# Mutations in a minibinder against an SMI1/KNR4 family protein

The target was an SMI1/KNR4 family protein from Gammaproteobacteria.

Target sequence: MTITWNHYLWDEDHHVDPASIRYLEDELDIIFPQDYLDAVVSNDGKTPSPSVLSINGRTTGIDVLFLIEGGEPEESSTIRSNLEYIEDDVPEKIIPIMGTGGASVIAFDYRLSNRNPKVVFVNADKEGEDAITEISANFTDFLSLLKSAQHSYI

Starting binder sequence: RKLLKEYKKLMDEFDEKFPTDKSPKMLEAISKFRANAKPLKIKIKKGEPFDEGIVEDAKELMKEVQ

Structure prediction before any mutation:
């Protein structure tokens, strides 16, 4: 599986401080899986290529790997900000990790354990468990599902 | 209620275009849309007042990326 992480609107490279990850894990009472950490430490705030995800016959584009930390203008693309965006609509322990071009997000589902989460789609038009659709068993498998737009149909 | 539905519809239009248009302008539009969507959703769910001009701002942004 080969994902190229491209700069978003920010032309800043950064490396996530391990202390910031531990702080977020403690705050959320979770353990991030290592395959996600391997990507996010160097690539939070970047956009993946390929980026197209097909779920139940619908396509959506992944726009950004949510930032572990951020301030303005990046604040809207942080895990914390997007957790606040969805928290009244979904069960606890649904932790957003990637944005889409729309209102929906990609999340880790920690409802069964504080580690080894499944990757789920959170549909912004629904609430509760109905909003949540399982995508894959882990982050690596999720990334393997991303396609270019040329492959969405033919 | 009605404005939130309209705002979500505009976001879905971005999503439909984004898989094929990954330009910096499209990414900027999505980022601005995300920044506006969270405050709007929170205010609507709490019944607090909000600026309806936010929907018109989103429509202007959609025009700029076309």
């Amino acid at each position: 599986m080969t994902i190229t992480w491209n700069h978003y609107l920010w032309d800043e490279d950064h490396h996530v401080d391990p202390a910031s990850i531990r702080y977020l894990e403690d705050e959320l009472d979770i353990i991030f899986p290592q395959d996600y950490l391997d990507a996010v430490v160097s690539n939070d705030g970047k956009t993946p290529s390929p980026s197209v995800l097909s779920i139940n016959g619908r396509t959506t584009g992944i726009d950004v790997l949510f930032l572990i930390e951020g301030g303005e203008p990046e604040e809207s693309s942080t895990i914390r900000s997007n957790l606040e965006y969805i928290e009244d609509d979904v069960p606890e322990k649904i932790i957003p990790i990637m944005g889409t071009g729309g209102a929906s997000v990609i999340a880790f589902d920690y409802r069964l354990s504080n580690r080894n989460p499944k990757v789920v789609f959170v549909n912004a038009d629904k609430e509760g468990e109905d909003a949540i659709t399982e995508i894959s068993a882990n982050f690596t498998d999720f990334l393997s599902l991303l396609k270019s737009a040329q492959h969405s149909y033919i | 209620r009605k404005l939130l539905k309209e705002y979500k519809k505009l976001m879905d239009e971005f999503d439909e275009k984004f898989p094929t248009d990954k330009s910096p302008k499209m990414l900027e539009a999505i980022s601005k849309f995300r920044a506006n969507a969270k405050p709007l959703k929170i205010k609507i769910k709490k019944g607090e007042p909000f600026d309806e001009g936010i929907v018109e701002d989103a429509k202007e942004l959609m025009k700029e990326v076309q």

All structures and binding effects described here were predicted by computation rather than measured.

## Design 1: F18H, P19A and K22R

In a word, the predicted effect of F18H, P19A and K22R was favorable. In the binder's loop, H18 gave up the phenylalanine's packing against target G61–D63 and G101, while A19 settled against target T59 and T60. K22 had hydrogen-bonded to the backbone of target P48; R22 instead bonded to that of G61 and I62 and lay against D63. Arginine's multiple hydrogen-bond donors may suit this exposed backbone, although no mutation was tested alone. This design became the parent.

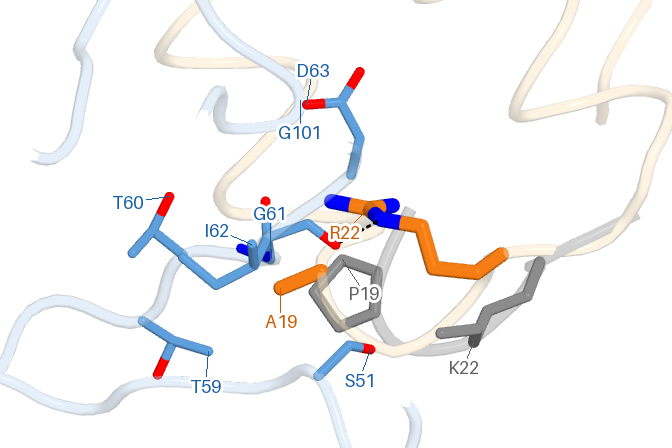
K22R and P19A near target T59–D63, with old side chains in gray, new ones in orange and target residues in blue. Here and below, any dashes link polar atoms that lie close in one sampled model; some don't hold up in repeat predictions, and the text doesn't count them.

## Design 2: D15E

According to the prediction, the D15E variant bound worse than the parent, and it was discarded. In the binder's first helix, D15 had hydrogen-bonded to target T60 and the backbone of G61 and G101. With glutamate, the binder could not be placed reliably, suggesting that this snug site had no room for an extra methylene.

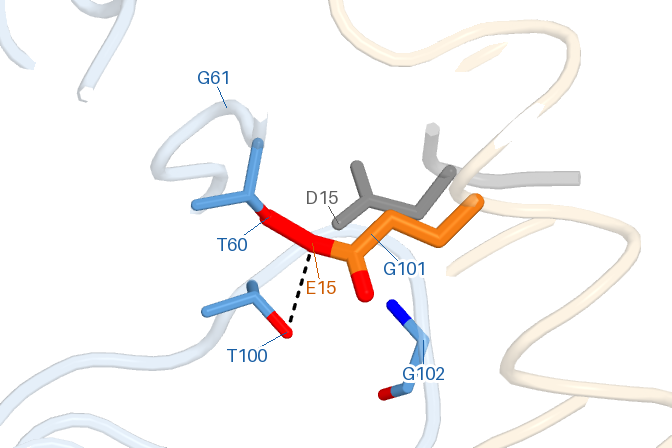
D15E near target T60, G61, G101 and G102.

## Design 3: K32I and K38I

The sequence containing K32I and K38I was predicted to bind more tightly and became the parent. Both lay in the binder's second helix, where position 32 had no stable target contact before or after. K38 had hydrogen-bonded to target S81 and paired with E84, whereas I38 packed against target S76, S81 and Y85. Nonpolar packing beside the tyrosine may have outweighed the lost salt bridge.

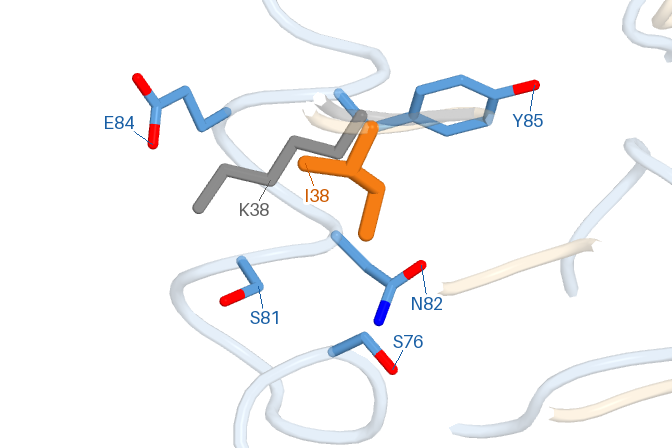
K38I near target S76, S81, E84 and Y85.

## Design 4: K8Y

The predicted effect of K8Y was an improvement, and it was kept. In the binder's first helix, tyrosine retained the lysine's packing against target Y85, A103 and A124 but lost its salt bridge to D89. A broad aromatic ring probably covered this largely nonpolar patch better than a flexible, charged chain.

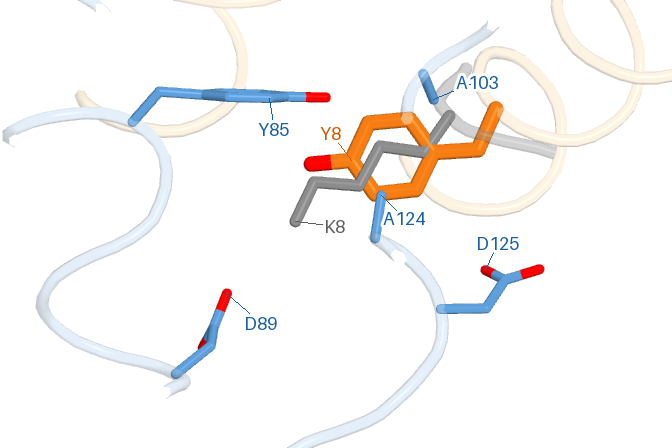
K8Y near target Y85, D89, A103 and A124.

## Design 5: Y8L and M11A

According to the prediction, the Y8L/M11A variant bound far worse than the parent, which was retained. Binder L8 still touched target A103 and A124 but no longer reached Y85. Binder A11 met target G102 and A103, as methionine had, with much less bulk. Shrinking both neighbors probably left this surface poorly filled.

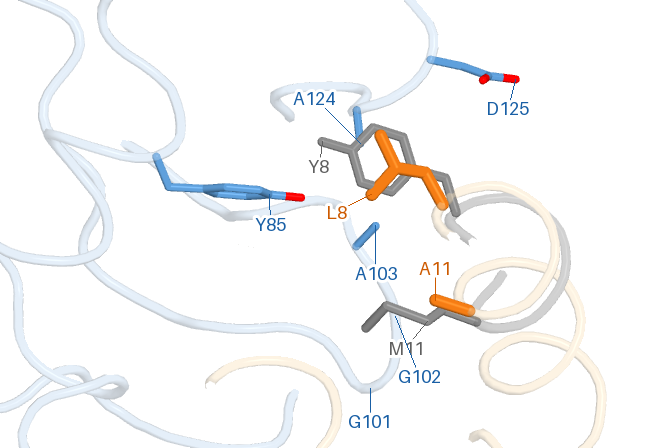
Y8L and M11A near target Y85, G102, A103 and A124.

## Design 6: D12N, T20A and E28K

The sequence containing D12N, T20A and E28K was modelled as a tighter binder and became the parent. Binder N12 kept the hydrogen bond to the backbone of target A103 while removing a negative charge near target D125, plausibly relieving repulsion. In the loop, A20 lost most of the threonine's packing on target V52 and A149, and position 28 stayed clear of the target. The individual contributions were unresolved.

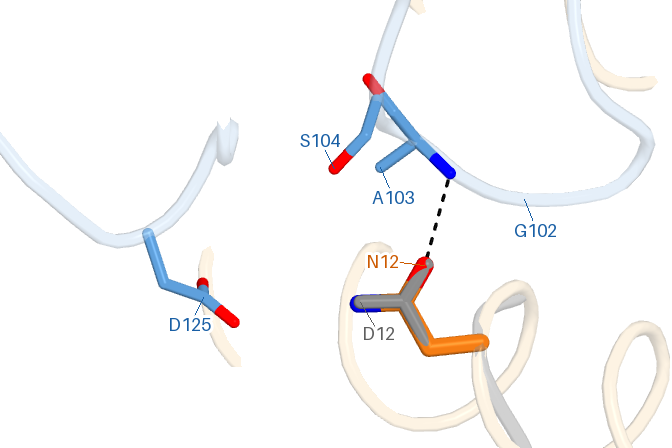
D12N near target A103, S104 and D125.

## Design 7: L27F and I54V

In a word, the predicted effect of L27F and I54V was unfavorable, and neither was kept. In the binder's second helix, F27 added packing on target L9 but lost the backbone hydrogen bond to target Y8. Position 54, in the third helix, made no contact either way. Binder A19 and R22 lost hydrogen bonds to target S51 and G61, respectively, so the larger ring may have displaced the loop.

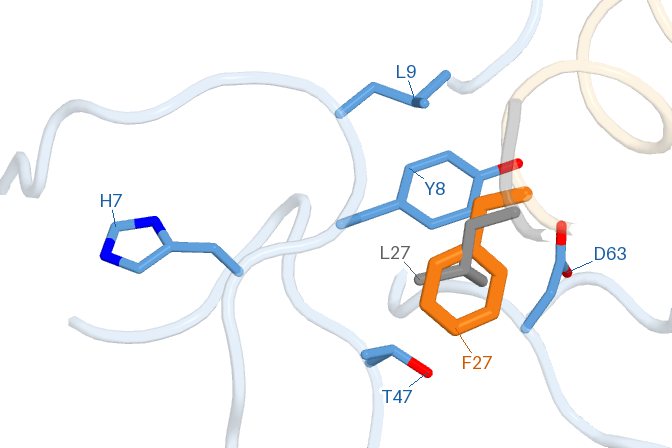
L27F near target Y8, L9, T47 and D63.

## Design 8: L27F, S31F and Q66N

According to the prediction, the L27F/S31F/Q66N variant bound far worse than the parent and was dropped. Binder F31 traded a backbone hydrogen bond to target Y8 for packing across target Y8, L9 and W10. F27 behaved as before, the same loop bonds disappeared, and the binder's last residue remained out of contact. Phenylalanines one helical turn apart may have crowded the same patch.

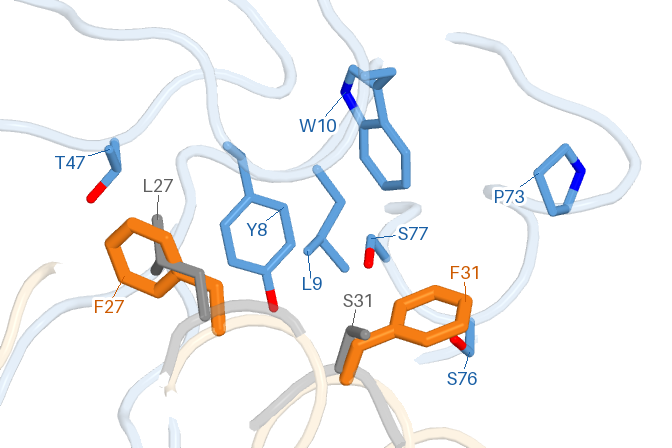
L27F and S31F near target Y8, L9, W10 and T47.

## Design 9: P24H and S31F

The sequence containing P24H and S31F was predicted to bind about as tightly as the parent, which stayed in place. Early in the binder's second helix, H24 reached target L9, which proline had not, and F31 again covered target Y8–W10. The loss of backbone hydrogen bonds from binder A19, L27 and position 31 may have offset this packing.

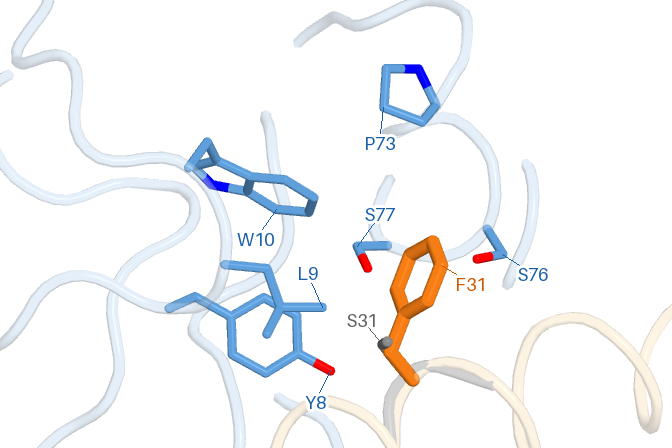
S31F near target Y8, L9 and W10.

## Design 10: K2R, S31F and I42N

The predicted effect of K2R, S31F and I42N was weaker binding, so the parent was unchanged. Binder position 2 remained out of contact, and F31 packed as before. In the second helix, N42 replaced packing on target E84 with a hydrogen bond, perhaps a poor exchange where water could compete. Binder R34 also lost its bond to target S77 and gained one to target Y8.

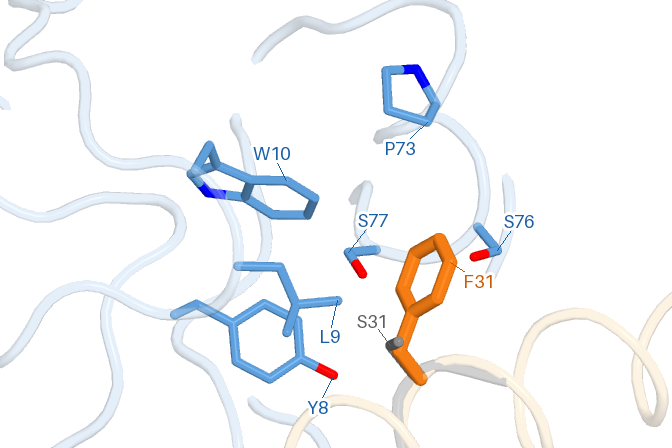
S31F beside target Y8–W10, P73 and S76.

## Design 11: R1Q, S31F and R34H

According to the prediction, the R1Q/S31F/R34H variant bound better than the parent, and replaced it. Binder position 1 made no contact, while F31 packed on target Y8 and L9. H34, in the second helix, gave up arginine's salt bridge to target D63 and contacts with F66, S76 and S77, but hydrogen-bonded to the backbone of T100 and G102. Binder N12 gained a bond to target D125. These contacts did not single out a cause.

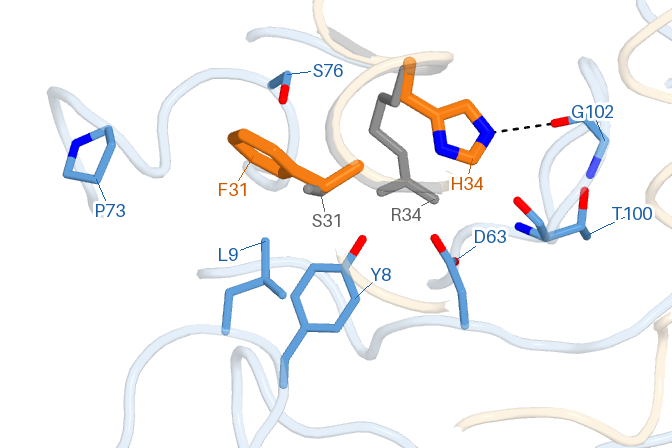
R34H and S31F near target Y8, L9, D63, T100 and G102.

## Design 12: K5E, R22M and L27V

The sequence containing K5E, R22M and L27V was predicted to bind more loosely and was set aside. Binder M22 still packed on target G61 and D63 but could not reproduce arginine's hydrogen bonds to the target backbone, a plausible cost. V27 exchanged contact with target T47 for L9. In the first helix, E5 lost the lysine's marginal contact with target D125.

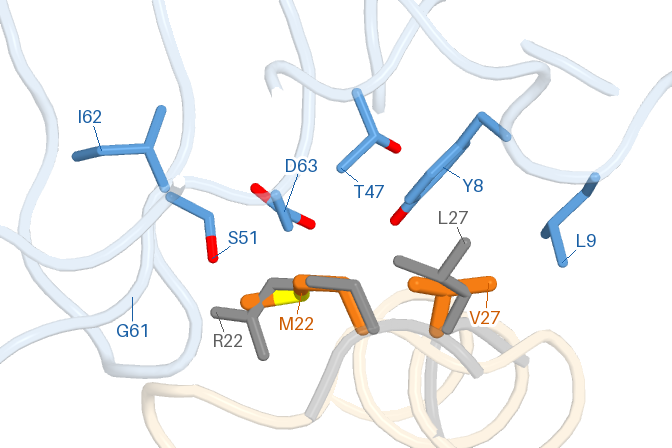
R22M and L27V near target Y8, L9, T47 and G61–D63.

## Design 13: R22Q, L27S and I42N

In a word, the predicted effect of R22Q, L27S and I42N was detrimental, and the parent was retained. Binder Q22 hydrogen-bonded to target T47 and the P48 backbone instead of G61 and I62. The small, polar S27 touched only target Y8, and N42 added a hydrogen bond to target E84. The new polar contacts apparently did not compensate for the lost arginine and leucine interactions.

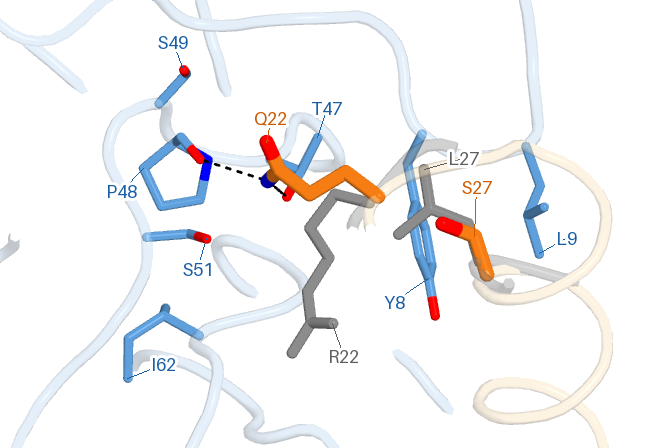
R22Q and L27S near target Y8, T47, P48 and I62.

## Design 14: Q1S, P24H and H34R

According to the prediction, the Q1S/P24H/H34R variant bound better, and it became the parent. Binder S1 made no contact, while H24 packed on target L9, which proline had only grazed. The restored R34 kept the bond to the target T100 backbone, regained the D63 salt bridge and packing on F66 and S76, and hydrogen-bonded to target Y8. Histidine may therefore not have driven the gain in design 11, although neither exchange was isolated.

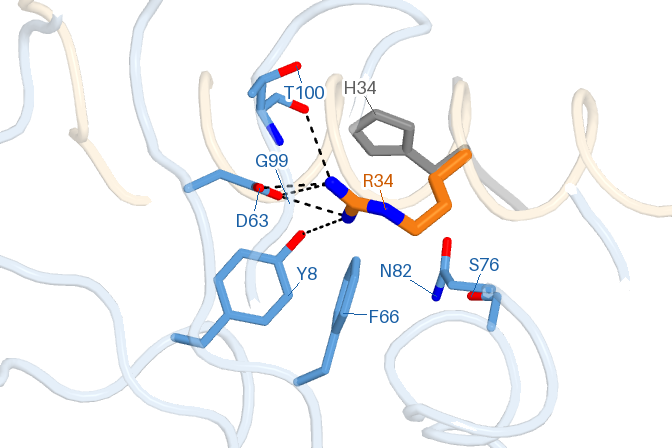
H34R near target Y8, D63, F66, S76 and T100.

## Design 15: A19T, I38Y and K41R

The sequence containing A19T, I38Y and K41R was predicted to bind far more loosely and was discarded. Binder T19 extended its contacts to target S51, T59 and G61, while R41, in the second helix, reproduced lysine's interactions with target Y85 and D89. Y38 hydrogen-bonded to target E84 but lost isoleucine's packing on S76 and S81. Excess bulk at 19 or 38 may have contributed, but the contacts did not explain so large a drop.

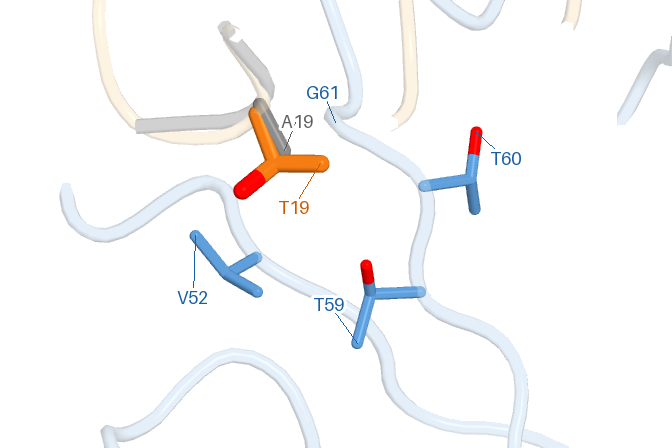
A19T near target V52 and T59–G61.

## Design 16: A19S

In a word, the predicted effect of A19S was neutral, and alanine was retained. Both residues packed from the binder's loop onto target V52 and T60, and the hydroxyl gained no hydrogen bond to the target.

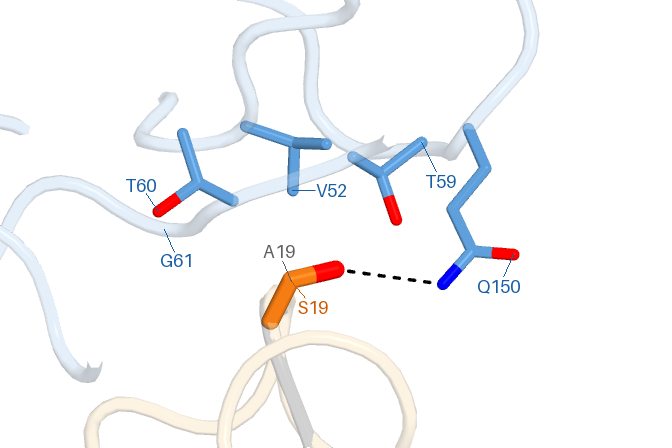
A19S near target V52, T59, T60 and G61.

## Final design and target preferences

Design 14 was the best overall. It was predicted to bind far better than the starting binder, with a confidently modelled interface.

Final binder sequence: SKLLKEYYKLMNEFDEKHAADRSHKMLKAIFIFRANAIPLKIKIKKGEPFDEGIVEDAKELMKEVQ

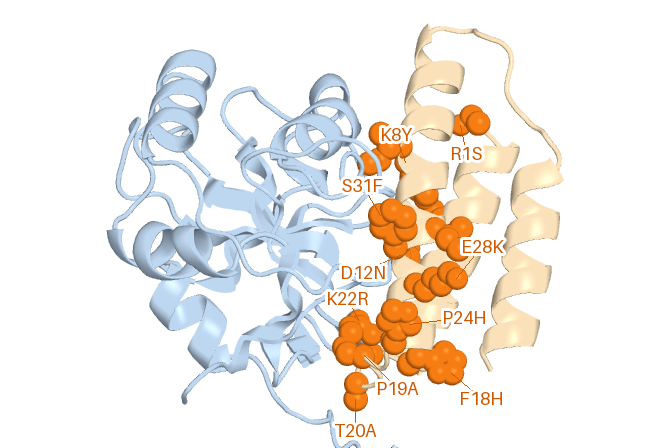
The final complex, with the target in pale blue, the binder in pale orange and side chains that differ from the start as orange spheres.

In the binder's first helix, the predictions favored an aromatic residue at 8 against target Y85, A103 and A124, and a short aspartate at 15 beside the target's T60 and glycine backbones. Both preferences rested on single mutations, as did the tolerance of alanine or serine at loop position 19.

Evidence elsewhere came from combined mutations. The predictions favored methionine at binder position 11, neutral asparagine at 12 near target D125, and arginine at 22 to bond with the target G61–I62 backbone. Along the second helix, the best design covered target Y8–W10 with H24, L27 and F31, and packed I38 and I42 against the target helix bearing S81, E84 and Y85. Binder R34 paired with target D63, and binder K41 and K45 with target D89.

The predictions disfavored lengthening binder D15, shrinking positions 8 and 11 together, and combinations that replaced R22, L27, I38 or I42. Added contacts or hydrogen bonds did not reliably improve predicted binding.